Substitutions in a minibinder against a Pseudomonadota transcription elongation factor

Target, the elongation factor: MSRAFVRENDTNEVPDFPERPVSEHTNFVTPRGLRQIEQAVRELEQAREAARRNDDKVELARVERDLRYWLRRKASARLVEVDPRPEKVRFGVRVRLRYEDGSERQFTLVGEDEADPASGLISWIAPIAQQLIGREVGEEVDLNGRMAEIVALEPGY

Starting design, a 67-residue helical minibinder: SEAERRRQLAIFRALPEHLRERALRWVRAKAGREDLTEAEVVPLLFRAFPGAGDVEELAEYIRLFFP

The site centred on the target's stretch from Glu112 to Ile128, flanked by Arg105, Phe107, Leu143, Asn144 and Arg146, with Arg20, Pro21 and Arg65 at another edge. The starting binder met it with helices 2, 3 and 4 and adjoining loops. All structures and outcomes here were predictions, with no measured affinities behind them.

With K30E, F49E and P67Q, the first mutant was predicted to bind far less tightly than the start, and it could not be placed reliably. The binder's Lys30 had hydrogen-bonded to the backbone of target Asp113 and Ala115, while its Phe49 and Pro67 rested on target Pro117 and Ile125. Glutamate cannot donate such bonds and the other replacements were polar, so any of the three could have contributed.

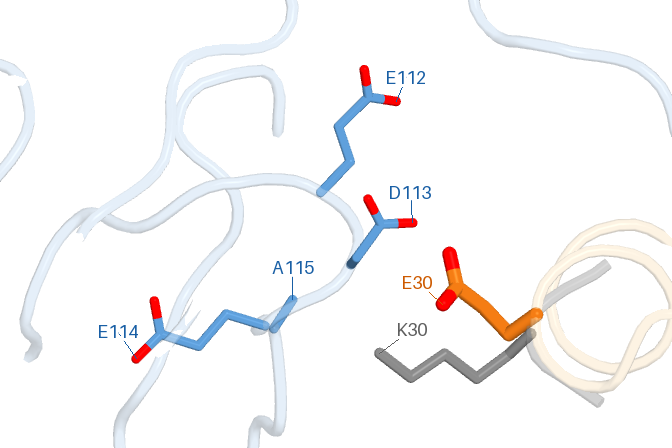
K30E, laid onto the earlier design's pose, near target Glu112, Asp113, Glu114 and Ala115, with the old side chain gray, the new one orange and target residues blue. Each close-up shows one of several predicted models, with close polar atoms joined by dashes; the text counts only contacts that most of the models share.

Introduced into helix 2, A29F improved the predicted affinity, and this mutant became the best design so far. The alanine had only grazed target Arg20, whereas the phenylalanine lay against target Glu112, and the binder's Glu34 gained a contact with target Pro21. The ring probably filled space that a methyl group could not reach.

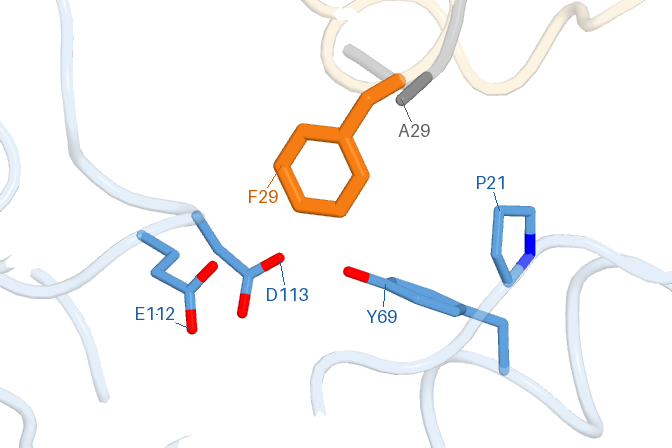
A29F near target Pro21, Tyr69, Glu112 and Asp113.

Carrying R22S, the binder was expected to engage the target less readily than the best design so far. Its Arg22, in helix 2, had brushed target Pro127, and serine made no lasting contact. So faint an interaction hardly explained the loss.

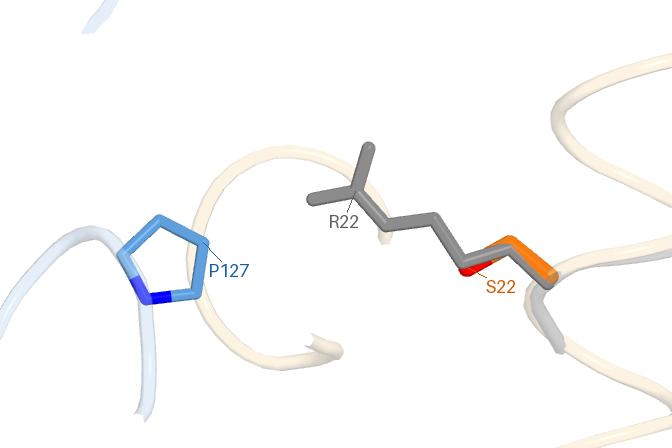
R22S near target Pro127.

The mutant combining R22Y, F29L and P67L was predicted to associate far less readily, and no dependable pose emerged. It replaced the ring beside target Glu112 and the proline against target Ile125 with leucines, and put a ring near target Pro127. Their effects could not be separated.

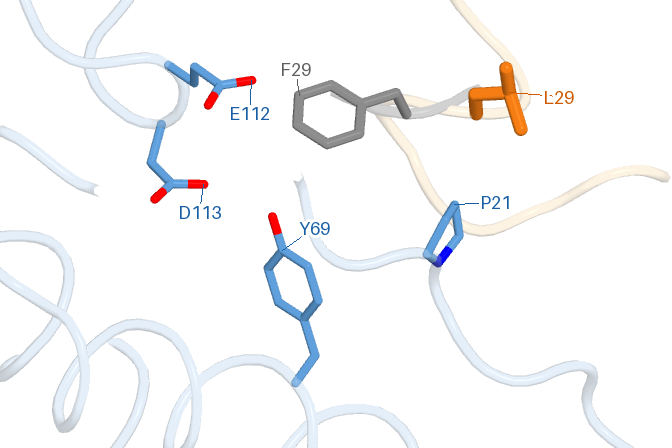
F29L near target Pro21, Tyr69, Glu112 and Asp113.

The R22I mutant looked, by prediction, like neither a better nor a worse binder, and Arg22 was retained. Like serine, isoleucine lost the light touch on target Pro127. Neither that contact nor the positive charge therefore seemed necessary.

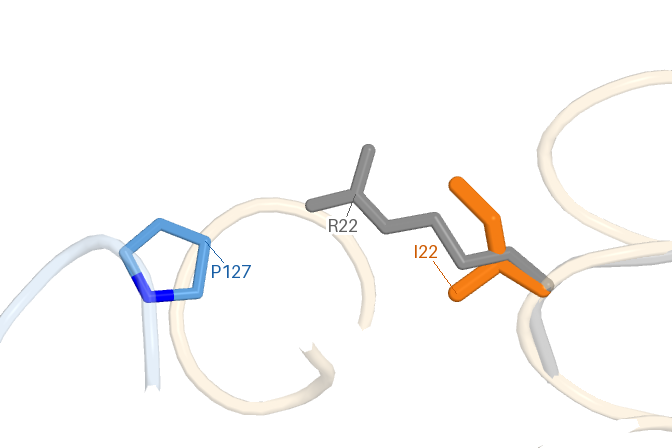
R22I near target Pro127.

With E60V and F65D in helix 4, the binder was modelled to bind far less tightly. Its Glu60 had formed a salt bridge with target Arg146, while valine merely skimmed target Asn144. Its Phe65 had lain against target Arg105, Ile122 and Ile128; aspartate paired with Arg105 and still met Ile122, but left Ile128. The binder's Leu64 also lost its packing with Ile128, and its Glu34 left target Pro21. The new salt bridge apparently could not repay these losses.

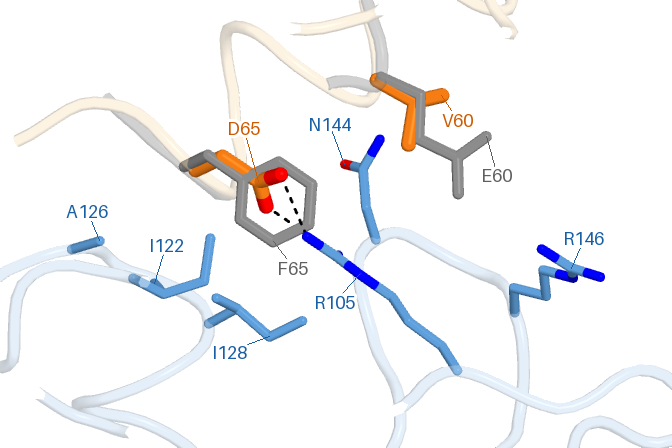
F65D and E60V near target Arg105, Ile122, Ile128, Asn144 and Arg146.

Introduced together, F29A, G32K and P67W severely compromised the predicted affinity and left no trustworthy pose. The mutant gave up the ring against target Glu112, placed a positive charge in the loop near target Arg20 and Arg65, and put a bulky group beside target Ile125. Repulsion and crowding were both plausible.

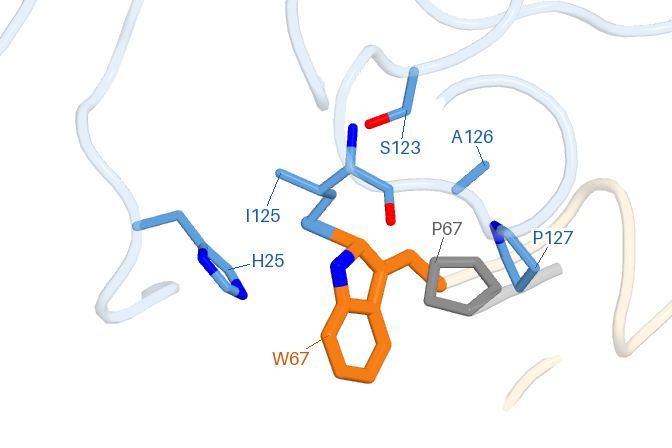
P67W near target His25, Ser123, Ile125 and Pro127.

Bearing G32F, F49K and F65L, the binder was expected to engage far less readily. Its new Phe32 reached target Arg20, Asp66, Tyr69 and Trp70, and its Phe29 gained contacts with Arg20. However, Lys49 lost the old ring's contact with target Pro117, and Leu65 met Pro117 and Ile122 but not Arg105 or Ile128. The binder's Lys30 also lost a hydrogen bond to the backbone of target Glu112. Gains at the edge seemed not to offset losses in the centre.

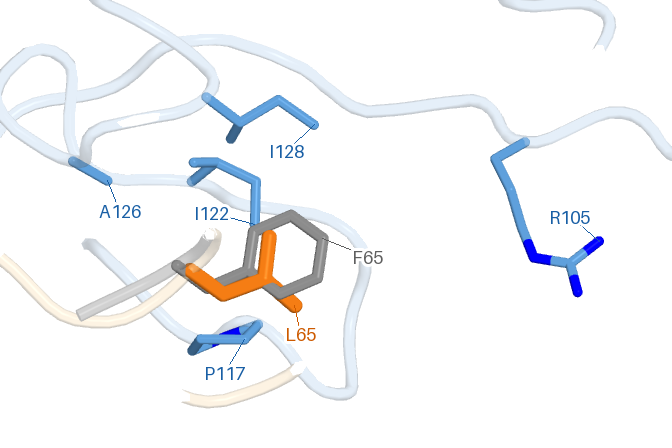
F65L near target Arg105, Pro117, Ile122 and Ile128.

The R22F mutant was predicted to associate far less readily, and its position on the target was uncertain. The arginine's faint contact with target Pro127 could not explain this. Since isoleucine was tolerated, a rigid ring may have fitted poorly here.

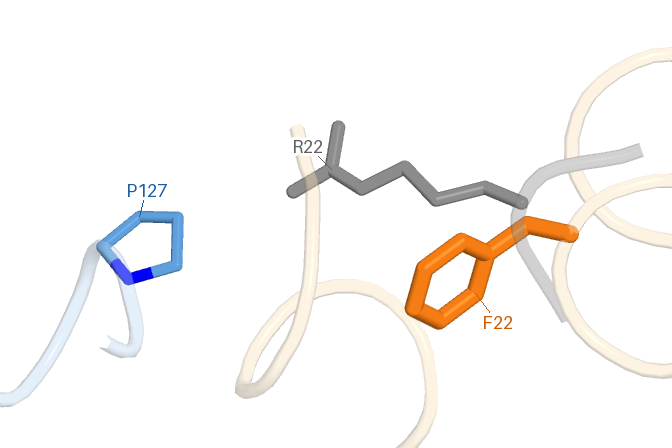
R22F near target Pro127.

The mutant with K30I, E60D and R63L looked like a far worse binder in the prediction, again without a reliable pose. Isoleucine could not replace the lysine's hydrogen bonds to the backbone of target Glu112, Asp113 and Ala115. Aspartate shortened the reach toward target Arg146, and leucine replaced the arginine lying against target Asn144. No single cause was isolated.

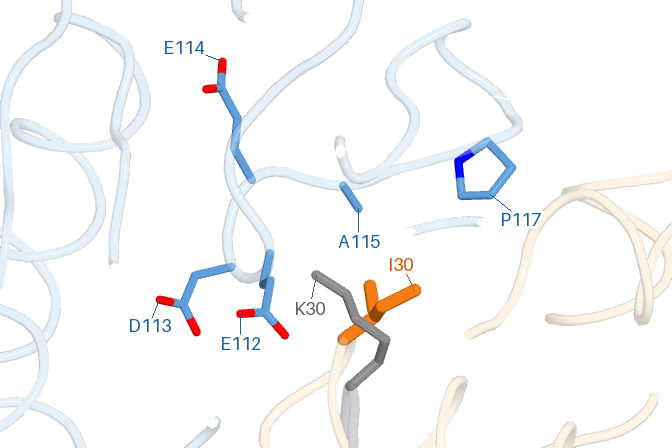
K30I near target Glu112, Asp113, Ala115 and Pro117.

With R22Y and Y61M, the binder was computed to bind far less tightly. Its Tyr22 made no lasting contact, and Met61 grazed target Arg105 as the tyrosine had. Further away, its Phe29 and Gly32 gained contacts with target Arg20, Pro21 and Arg65, but Trp26 left target Pro117, Glu34 left Pro21, and Lys30 lost its bond to target Glu112. The result was consistent with rings being unwelcome at position 22, though Y61M was not tested alone.

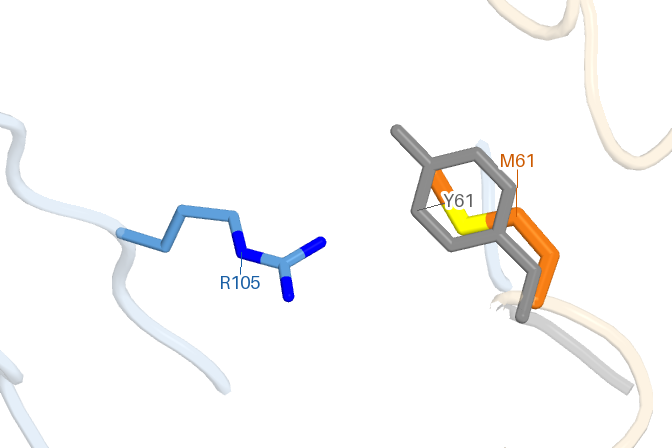
Y61M near target Arg105.

Introduced as a pair, F65L and F66E greatly reduced the predicted affinity, and the pose shifted. The binder's Leu65 touched only target Pro117. Its Phe66 had skimmed target Pro127, whereas Glu66 met target Ile125 and hydrogen-bonded to Ser123, but sat against the like-charged Glu112. Despite new contacts elsewhere, the binder's Leu64 lost its backbone bond with target Ile128 and its contact with Leu143, and Trp26 left Pro117. Repulsion and a smaller anchor may together have displaced helix 4.

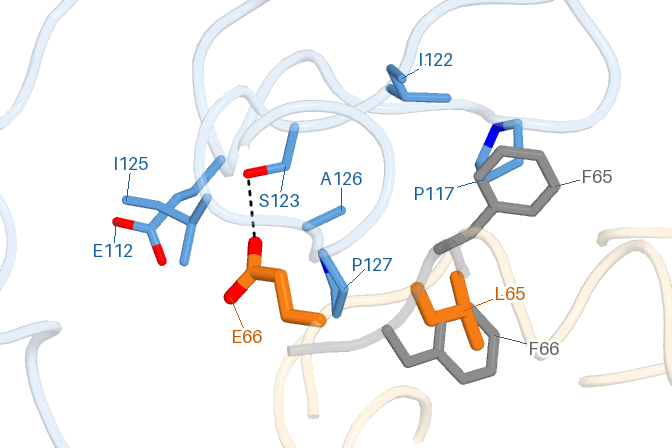
F65L and F66E near target Glu112, Pro117, Ile122, Ser123 and Ile125.

Carrying F29R, R47V and A48Y, the binder was expected to engage less readily. Its Arg29 lay against target Pro21 instead of Glu112, and its Lys30 lost the bond to Glu112. In helix 3, Val47 grazed target Ala118 as arginine had, while Tyr48 met target Pro117 but lacked the alanine's backbone hydrogen bond with Ala118. The lost bonds may have outweighed the new packing.

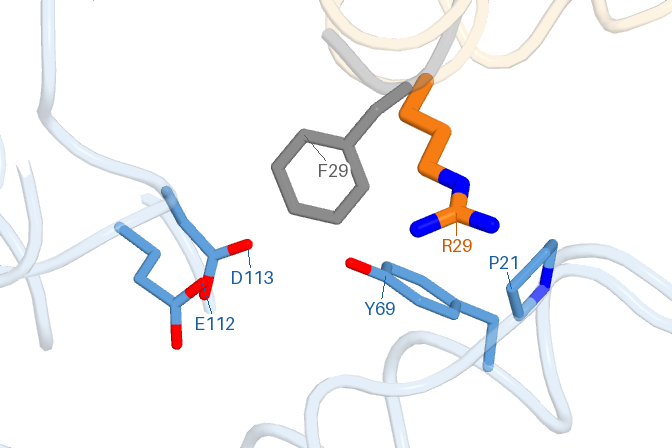
F29R near target Pro21, Tyr69, Glu112 and Asp113.

The mutant with L64H and F66Y was predicted to associate far less readily. The binder's His64 kept the leucine's contacts with target Ile128, Leu143 and Asn144 and added a hydrogen bond to Asn144, while Tyr66 still brushed target Pro127. Elsewhere, its Trp26 left target Pro117, and Phe29 replaced Glu34 against target Pro21. The contacts explained little, although a polar ring may have been costly in this hydrophobic spot.

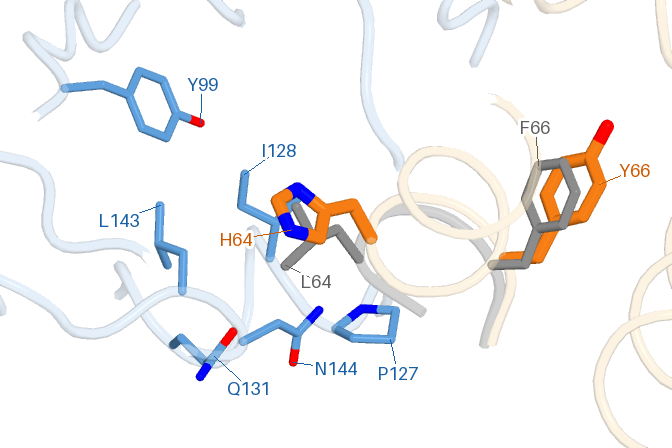
L64H and F66Y near target Pro127, Ile128, Leu143 and Asn144.

The mutant with F65Y and F66M looked like a better binder in the prediction and became the best design so far. The binder's Tyr65 kept the ring against target Ile122 and Ile128, though no longer against Arg105, and Met66 touched target Pro127 as lightly as phenylalanine had. No new contact accounted for the gain, and neither substitution could take sole credit.

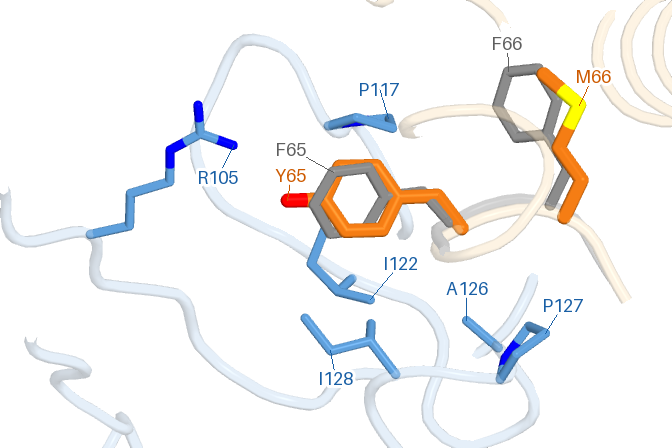
F65Y and F66M near target Arg105, Ile122, Pro127 and Ile128.

With A48V and P50R, the binder was modelled to bind less tightly than this new best design. Its Val48 met target Pro117 but, like Tyr48 earlier, lacked the backbone bond with target Ala118. Arg50 lay against Ala118 as the proline had, and the binder's Leu64 lost contact with target Leu143. Larger residues at position 48 may have hindered the close approach of the two backbones.

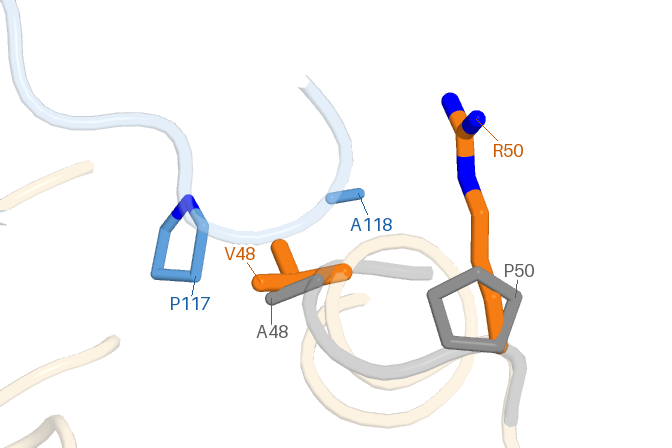
A48V and P50R near target Pro117 and Ala118.

Introduced alone, P50R also compromised the predicted affinity, so A48V was not needed for a loss. The arginine kept the contact with target Ala118 and even added a hydrogen bond to its backbone. Proline's rigidity may have mattered more, by holding the binder's loop in shape.

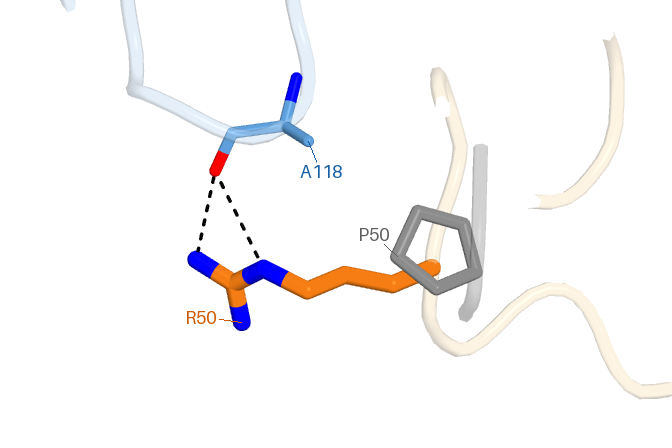
P50R near target Ala118.

Bearing L64F, the binder was expected to engage far less readily. Phenylalanine kept the backbone bond with target Ile128 and the contacts with Ile128, Leu143 and Asn144, but the binder's neighbouring Arg63 left Asn144. Together with the histidine result, this suggested that the pocket suited leucine's shape better than a flat ring.

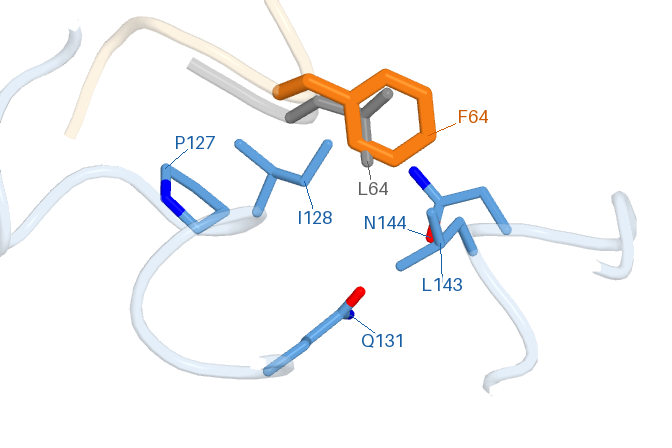
L64F near target Ile128, Leu143 and Asn144.

The mutant with A3E, Y61G and R63E was predicted to associate more readily and became the best design so far. The binder's position 3, in helix 1, made no lasting contact before or after, and Gly61 gave up the tyrosine's faint touch on target Arg105. Glu63 stayed against target Asn144 and added a hydrogen bond to it, while the binder's Ala48 and Tyr65 gained contacts with target Pro117. An acid plausibly suited a region bearing target Arg105 and Arg146, but no substitution was isolated.

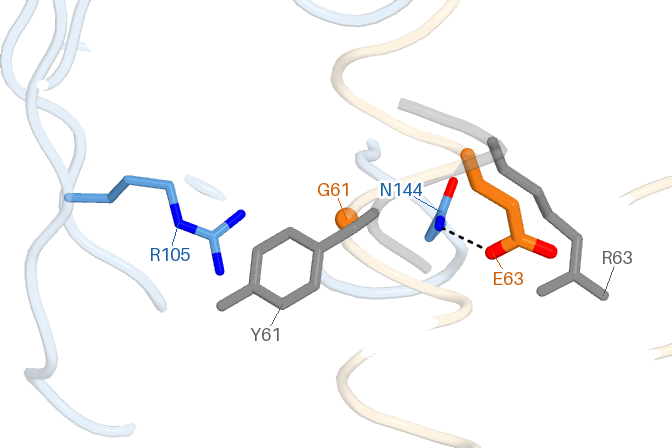
R63E and Y61G near target Arg105 and Asn144.

This mutant was the best overall, carrying A3E, A29F, Y61G, R63E, F65Y and F66M. It was predicted to bind far better than the start, with a confidently modelled interface.

Final design: SEEERRRQLAIFRALPEHLRERALRWVRFKAGREDLTEAEVVPLLFRAFPGAGDVEELAEGIELYMP

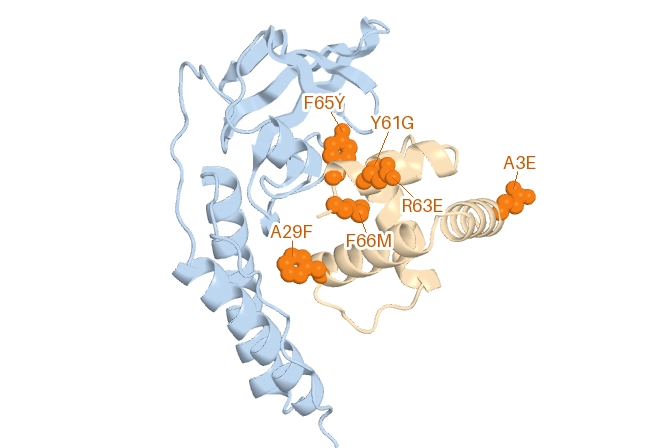
The whole final complex, with the target pale blue, the binder pale orange and the side chains that differ from the start as orange spheres.

For this target, the predictions favored a hydrophobic anchor on the binder's helix 4. Leu64 lay against target Ile128 and Asn144 and bonded to the Ile128 backbone, while an aromatic residue at 65, finally tyrosine, covered target Pro117, Ile122 and Ile128 and hydrogen-bonded to Arg105. Acids suited the binder positions alongside, with Glu60 pairing with target Arg105 and Arg146, and Glu63 bonding to Asn144.

Elsewhere on the binder, the predictions favored Lys30 as a donor to the backbone of target Glu112, Asp113 and Ala115, and phenylalanine at 29, which ended against target Pro21. Trp26, a small Ala48, Phe49 and a rigid Pro50 gathered around target Pro117 and Ala118, and Pro67 rested on target Ile125.

Single substitutions argued against phenylalanine at binder positions 22 and 64, serine at 22 and arginine at 50. Combined ones argued, less firmly, against acids at 30, 49, 65 and 66, leucine at 65, and larger residues at 32, 48 and 67. Added contacts often came with weaker predicted binding, so the predictions favored preserving the central fit over reaching for more of the surface.